The starting design is a 112-residue nanobody with no settled position on its target, a CBS domain-containing protein from Actinomycetes. Every structure and effect here comes from a computer model's assessment of the interface, not from measurement.

Target: MTTCPGRSTGSPATSPLRAPPPTPPTIGRRLRHDVATVGPQEPIARARARMASSGYRVALVITADDVLLGRLRADIFDGDPDSAAAAVDLDRPVAEVMEPGPSTLRPHETTATVRARLQDRGLTYALVTDPDGRLLGTVHRGDL

Starting binder: EVQLVESGGGLVQAGGSLRLSCVASGITISSYANAWYRQPPGNERDWVATIVLGSTYYADSVKGRFTVSRDNAKNTLYLQMNSLEPEDTATYYCWDFRGKIWGQGTLVTVSS

A model of the two together, with the target as the first chain:
């Protein structure tokens, strides 16, 4: 005799409690954590090395307590003096050349809302923080 | 309306001191992070100092001479500048990371 475990119990008569409405999916469950990070006092050379190791063309500038301060894009290494005013001196601190105060999202925003926003703005990713501005991760349009 | 207003700049002799203030209105300065930047005449913006959640960070060129602080009751960011050098001559700007706004700047001129 073969015993099949395909037992189903989902009958309406056996569900006395109403299930709560489903929670819309949120970006907080779709975060990546592999984008390079660097402290504000660290030299630009360190950010360059971490971007190379990560495979991303961006590094996020965070404090020791993970508070997001800025974003550094690898474009500063491409030799464009107008976009990389500090790139010549790789010993300068990243806080001096970073894009300060980048826009962020909160983790409870729905994937549908964020996907539409990224598409409308032609963006491939967004930065996600808690209410105190601590970096929680990044969300990428391909994951939504 | 959201505004940051710097003050306290002026002409000072090398070796002297100044205290800059940045008063915020329309935002709460203590809610996140704040920074001081400076722009020397004819040059790009330099980072000076950042304060966040009670921690402070300084550019090497000012470490030990400058102190950033906040007074939450007065909604004011401060920069105490000691042992000033001619290389500190610049327009000093405050920045609020939550409001994503700059102040209008205050000029500091250090004469030799």
């Amino acid at each position: 005799m073969t015993t099949c475990p395909g037992r189903s119990t989902g009958s309406p008569a056996t569900s006395p409690l109403r299930a709560p409405p489903p929670t819309p999916p949120t970006i907080g469950r779709r975060l990546r954590h592999d984008v390079a990070t660097v402290g504000p006092q660290e030299p630009i050379a360190r950010a360059r090395a971490r971007m190379a190791s990560s495979g991303y063309r961006v590094a996020l500038v965070i404090t020791a307590d993970d508070v997001l301060l800025g974003r550094l894009r690898a474009d500063i290494f491409d030799g464009d003096p107008d976009s990389a005013a500090a790139a010549v001196d790789l010993d300068r601190p990243v806080a001096e050349v970073m894009e300060p105060g980048p826009s962020t999202l909160r983790p409870h925003e729905t994937t549908a809302t964020v996907r539409a926003r990224l598409q409308d703005r032609g963006l491939t990713y967004a930065l996600v923080t808690d209410p105190d501005g601590r970096l929680l991760g990044t969300v990428h349009r391909g994951d939504l | 309306e959201v505004q940051l207003v710097e003050s306290g700049g002026g002409l000072v002799q090398a070796g002297g001191s100044l205290r800059l203030s940045c008063v915020a209105s329309g935002i709460t300065i203590s809610s996140y992070a704040n920074a001081w930047y400076r722009q020397p005449p004819g040059n790009e913006r330099d980072w000076v100092a950042t304060i966040v959640l009670g921690s402070t960070y300084y550019a090497d060129s000012v470490k030990g001479r400058f102190t950033v602080s906040r007074d939450n009751a007065k909604n004011t960011l401060y920069l105490q500048m000691n042992s000033l050098e001619p290389e500190d001559t610049a327009t000093y700007y405050c920045w609020d990371f939550r409001g994503k706004i700059w102040g209008q700047g205050t000029l500091v001129t250090v004469s030799s």

Numbering runs sequentially along each chain, rather than by an antibody scheme. All substitutions are in the binder.

Round 1. Carrying Val52Tyr and Leu53Ile in the CDR2 loop, the modelled complex appears less stable than the start. One side chain grows and the other shifts its branch point, but neither design docks reliably enough to show why this hurts. Both substitutions are dropped.

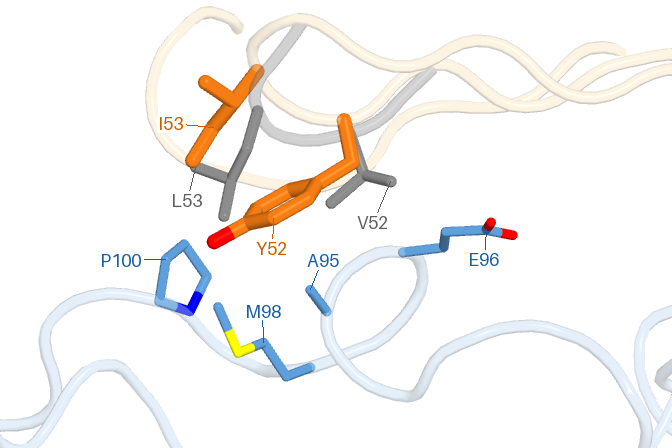
Val52Tyr and Leu53Ile, with the old binder overlaid on the new pose, old side chains in gray, new ones in orange and target Ala95, Glu96, Met98 and Pro100 in blue. Only one of the repeated predictions is pictured each time, with dashes for its possible hydrogen bonds; the discussion ignores those that don't recur across predictions.

Round 2. Owing to Tyr57Gly in CDR2, the complex is predicted to weaken. Glycine removes an aromatic ring and loosens the backbone, though the placement is too uncertain to identify a lost contact. Binder Tyr57 stays.

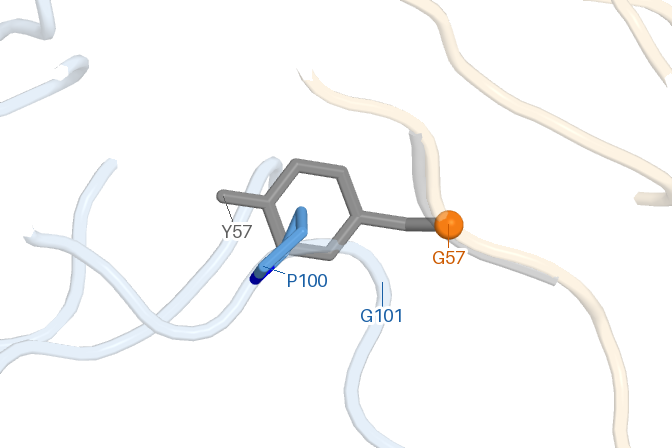
Tyr57Gly near target Pro100 and Gly101, with the old binder overlaid on the new pose.

Round 3. For the variant with Tyr32Arg in CDR1 and Leu53Ile, predicted affinity stays about level with the start. The binder gains a positive charge but still finds no definite position, and neither substitution is kept.

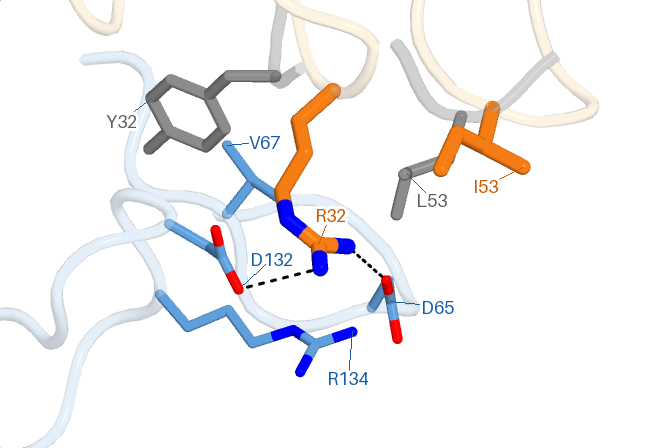
Tyr32Arg and Leu53Ile near target Asp65, Val67, Asp132 and Arg134, with the old binder overlaid on the new pose.

Round 4. Carrying Phe97Ser in CDR3, the modelled complex appears less stable than the start. Losing a large hydrophobic side chain may be the cause, but there are no dependable contacts to confirm it. Binder Phe97 stays.

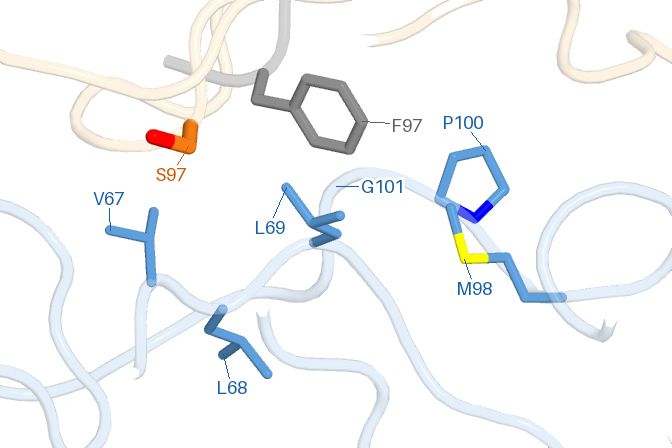
Phe97Ser with target Leu69, Met98 and Pro100.

Round 5. Owing to Leu53Arg in CDR2, the complex is predicted to strengthen. The binder now takes a defined position, with the arginine hydrogen-bonding to the backbone of target Asp132. Leucine's side chain cannot donate such a bond, and the gain plausibly outweighs repulsion from nearby target Arg134. This becomes the best design so far.

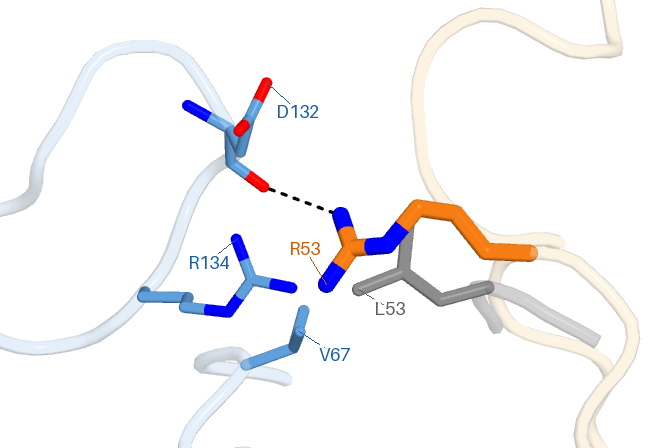
Leu53Arg with target Val67, Asp132 and Arg134.

Round 6. For the Tyr57Lys and Phe97Tyr variant, predicted affinity falls far below that of the best design so far. Beforehand, binder Tyr57 rests against target Pro40, Gln41 and Thr63, while binder Phe97 covers a hydrophobic patch of target Leu69, Met98 and Pro100. Afterwards the docking is uncertain. A flexible, charged lysine may replace a ring poorly, but this round cannot separate the substitutions. Both are dropped.

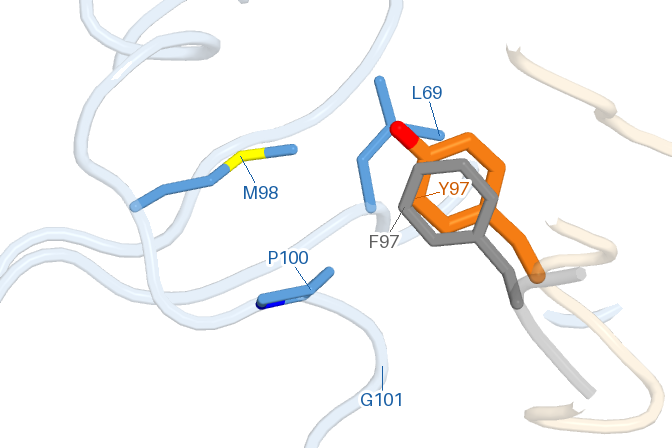
Phe97Tyr with target Leu69, Met98, Pro100 and Gly101.

Round 7. Carrying Ser55Glu in CDR2 and Phe97Tyr, the modelled complex appears more stable than the best design so far. Where serine only grazes target Asp65, the longer glutamate lies against it, despite their like charges, and hydrogen-bonds to target Thr63. Binder Tyr97 covers the same patch as phenylalanine. Elsewhere, binder Trp47 meets target Pro40, and binder Tyr57 gains a hydrogen bond to the backbone of target Ala64.

Both substitutions are kept, though neither can be credited alone. Since tyrosine is tolerated at binder position 97, Tyr57Lys is the likelier cause of the previous loss.

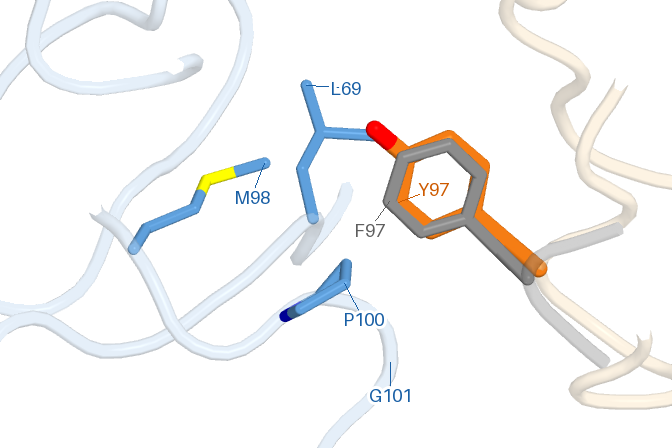
Phe97Tyr beside target Leu69, Met98, Pro100 and Gly101.

Round 8. Owing to Val52Ala, Arg53Trp and Gly54Ser in CDR2, together with Arg98Gln in CDR3, the complex is predicted to strengthen. Binder Ala52 keeps valine's contact with target Val67 but no longer reaches target Thr63. Binder Trp53 preserves both the packing and the backbone hydrogen bond at target Asp132, without placing a positive charge near target Arg134. Binder position 54 has no lasting contact before or after, and binder Gln98 gives up arginine's glancing touch on target Pro131.

Meanwhile, binder Glu55 gains hydrogen bonds to the backbone of target Ala64 and Asp65, and binder Lys100 settles against target Gly101. Binder Tyr32 and Asp46 lose their packing against target Asp132 and Glu96, respectively. Relief of charge repulsion is a plausible reason for the gain, but no substitution is isolated. All four carry forward.

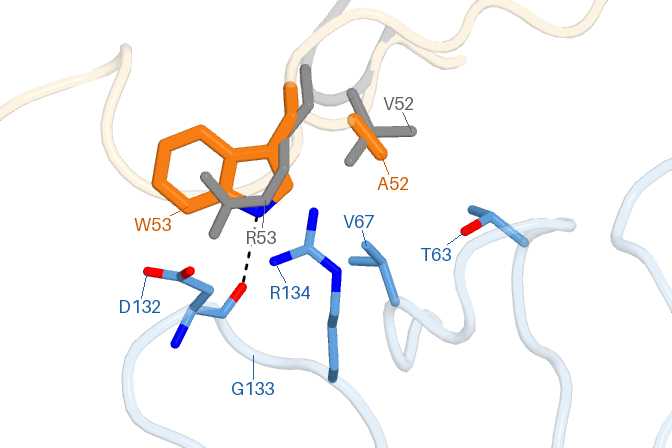
Arg53Trp and Val52Ala with target Thr63, Val67, Asp132 and Arg134.

Round 9. For the Tyr57Phe variant, predicted affinity falls sharply relative to the best design so far. The ring still lies against target Pro40 and Thr63 and also meets target Gln41, but the hydrogen bond to the backbone of target Ala64 disappears. Only a hydroxyl is removed, which suggests that packing alone is insufficient here. Tyrosine stays.

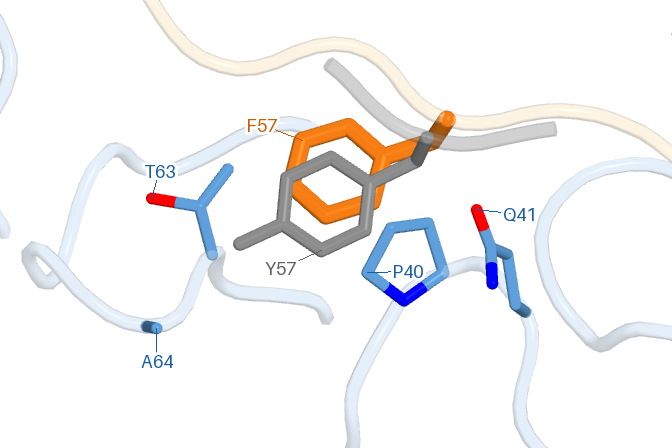
Tyr57Phe with target Pro40, Gln41, Thr63 and Ala64.

Round 10. Carrying Tyr57Pro, the modelled complex appears much less stable than the best design so far. Of tyrosine's partners, proline retains only target Pro40. Binder Glu55 also loses its hydrogen bonds to target Thr63 and Asp65 and its packing against the latter, perhaps because proline reshapes the loop. New contacts from binder Tyr32, Trp53 and Ser54 to target Asp132, Arg134 and Asp65, respectively, do not compensate. Proline is dropped.

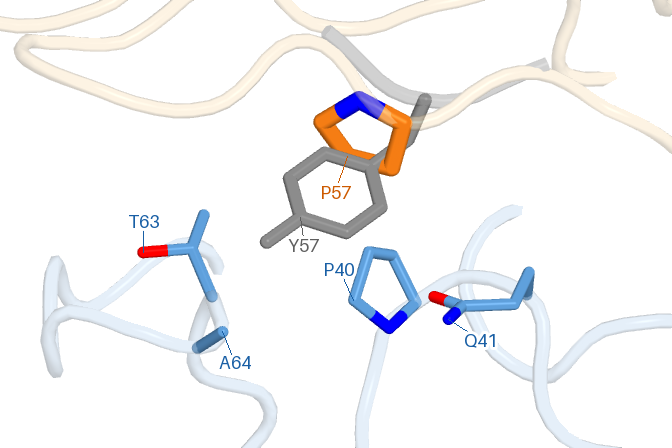
Tyr57Pro with target Pro40, Gln41, Thr63 and Ala64.

Round 11. Owing to Tyr32Arg, Tyr57Phe, Tyr97Ala and Lys100Leu, the complex is predicted to weaken greatly. In the best design so far, binder Tyr32 touches target Val67 and Gly133 and hydrogen-bonds to the backbone of target Leu68. Binder Lys100, in CDR3, touches target Gly101 and hydrogen-bonds to target Ser103. The variant replaces both, removes the hydroxyl at binder position 57 and the ring at 97, and has no reliable placement. Tyr57Phe is already costly alone, so the others' share is unknown. None is kept.

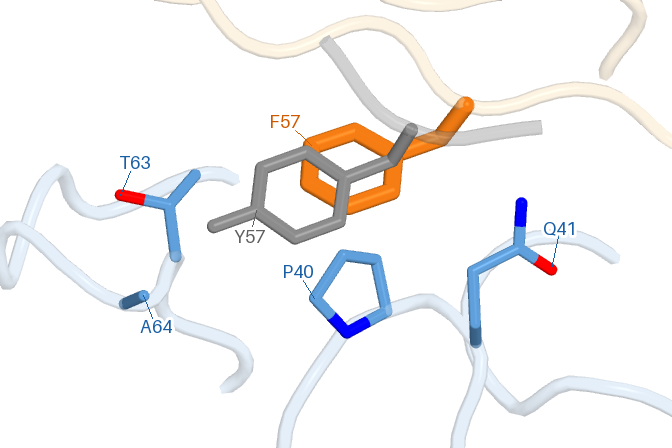
Tyr57Phe beside target Pro40, Gln41, Thr63 and Ala64.

Round 12. For the Tyr57Asn and Tyr97Ile variant, predicted affinity falls steeply from the best design so far, and the binder no longer docks convincingly. Asparagine may be too short to reach target Ala64, and isoleucine too compact to span target Leu69, Met98 and Pro100. Their effects cannot be separated, and both tyrosines stay.

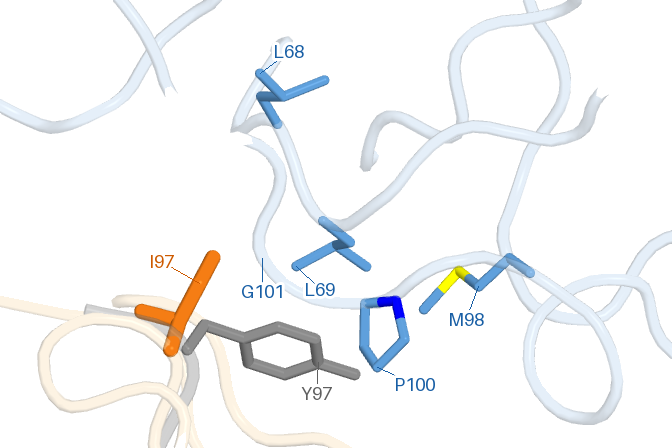
Tyr97Ile near target Leu69, Met98 and Pro100, with the variant overlaid on the earlier design's pose.

Round 13. Carrying Tyr57Ser, the modelled complex appears far less stable than the best design so far. Serine only brushes target Pro40 and loses target Thr63 and Ala64. Added packing of binder Asp46 against target Glu96, and binder Glu55 against target Ala64, does not make up for this. The hydroxyl apparently needs tyrosine's ring to position it, and serine is dropped.

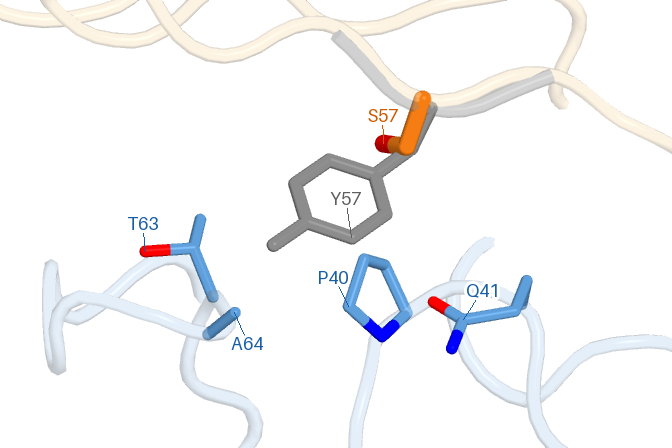
Tyr57Ser with target Pro40, Gln41, Thr63 and Ala64.

Round 14. Owing to Asn34Leu in CDR1, the complex is predicted to strengthen. Neither side chain holds a contact with the target. Elsewhere, the backbone of binder Tyr58 gains a hydrogen bond to target Gln41, while binder Tyr32 regains packing against target Asp132 and loses its bond to the backbone of target Leu68. Leucine may adjust the loops through the binder's internal packing, though the contacts do not establish this. It is kept.

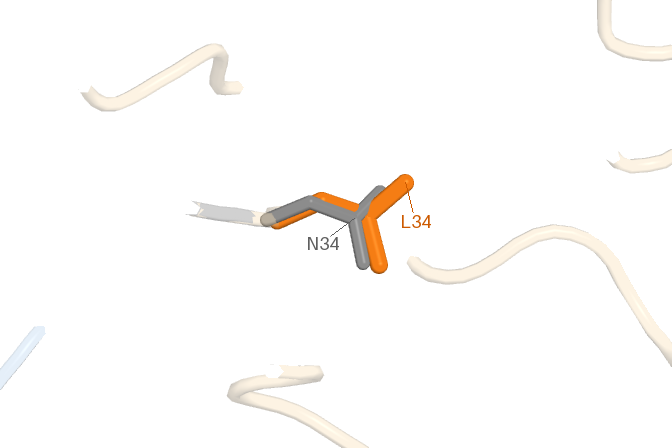
Asn34Leu, with no target residue close enough to be drawn.

Round 15. For the Tyr97Leu variant, predicted affinity falls far below that of the best design so far. Leucine reaches target Leu69 but loses target Met98 and Pro100. In the framework, binder Tyr37 loses its hydrogen bond to the backbone of target Ala95, although binder Asp46 also escapes the like charge of target Glu96. The patch seems to need the breadth of a ring as well as hydrophobicity. Tyrosine stays.

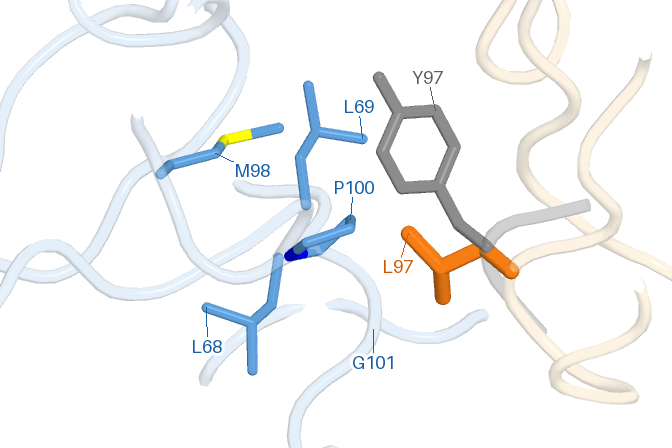
Tyr97Leu with target Leu69, Met98 and Pro100.

The best design overall comes from round 14. It carries Asn34Leu, Val52Ala, Leu53Trp, Gly54Ser, Ser55Glu, Phe97Tyr and Arg98Gln, has a confidently modelled interface, and is predicted to bind far better than the start.

Final binder: EVQLVESGGGLVQAGGSLRLSCVASGITISSYALAWYRQPPGNERDWVATIAWSETYYADSVKGRFTVSRDNAKNTLYLQMNSLEPEDTATYYCWDYQGKIWGQGTLVTVSS

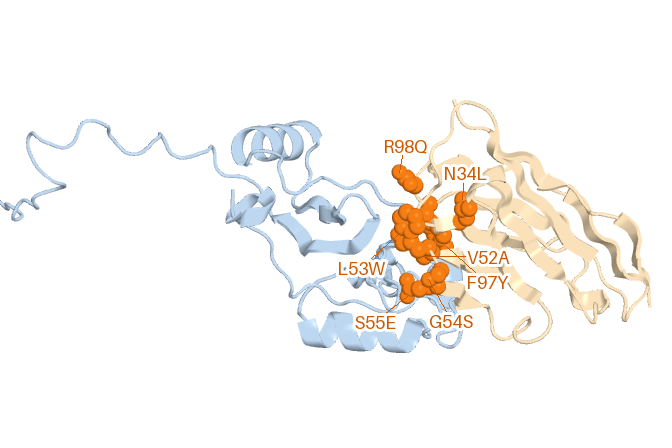
The final complex, with the target in pale blue, the binder in pale orange and side chains that differ from the start as orange spheres.

The predictions favor a binder anchored by aromatic side chains at positions 57 and 97. Binder position 57 calls for tyrosine, with its ring against target Pro40, Gln41 and Thr63 and its hydroxyl reaching the backbone of target Ala64. Binder position 97 suits tyrosine or phenylalanine spread across target Leu69, Met98 and Pro100.

Around these anchors, they favor a hydrogen-bond donor at binder position 53 for the backbone of target Asp132, and leucine at binder position 34 for apparently indirect support. Uncharged Trp53, small Ala52 and hydrogen-bonding Glu55 in the binder also fit, though each is supported only in combination. Binder Tyr32 and Lys100 and framework Tyr37 and Trp47 extend the interface, with their individual importance untested. The changes to avoid, by these predictions, are a non-aromatic side chain at binder position 97 and replacement of binder Tyr57, even by phenylalanine.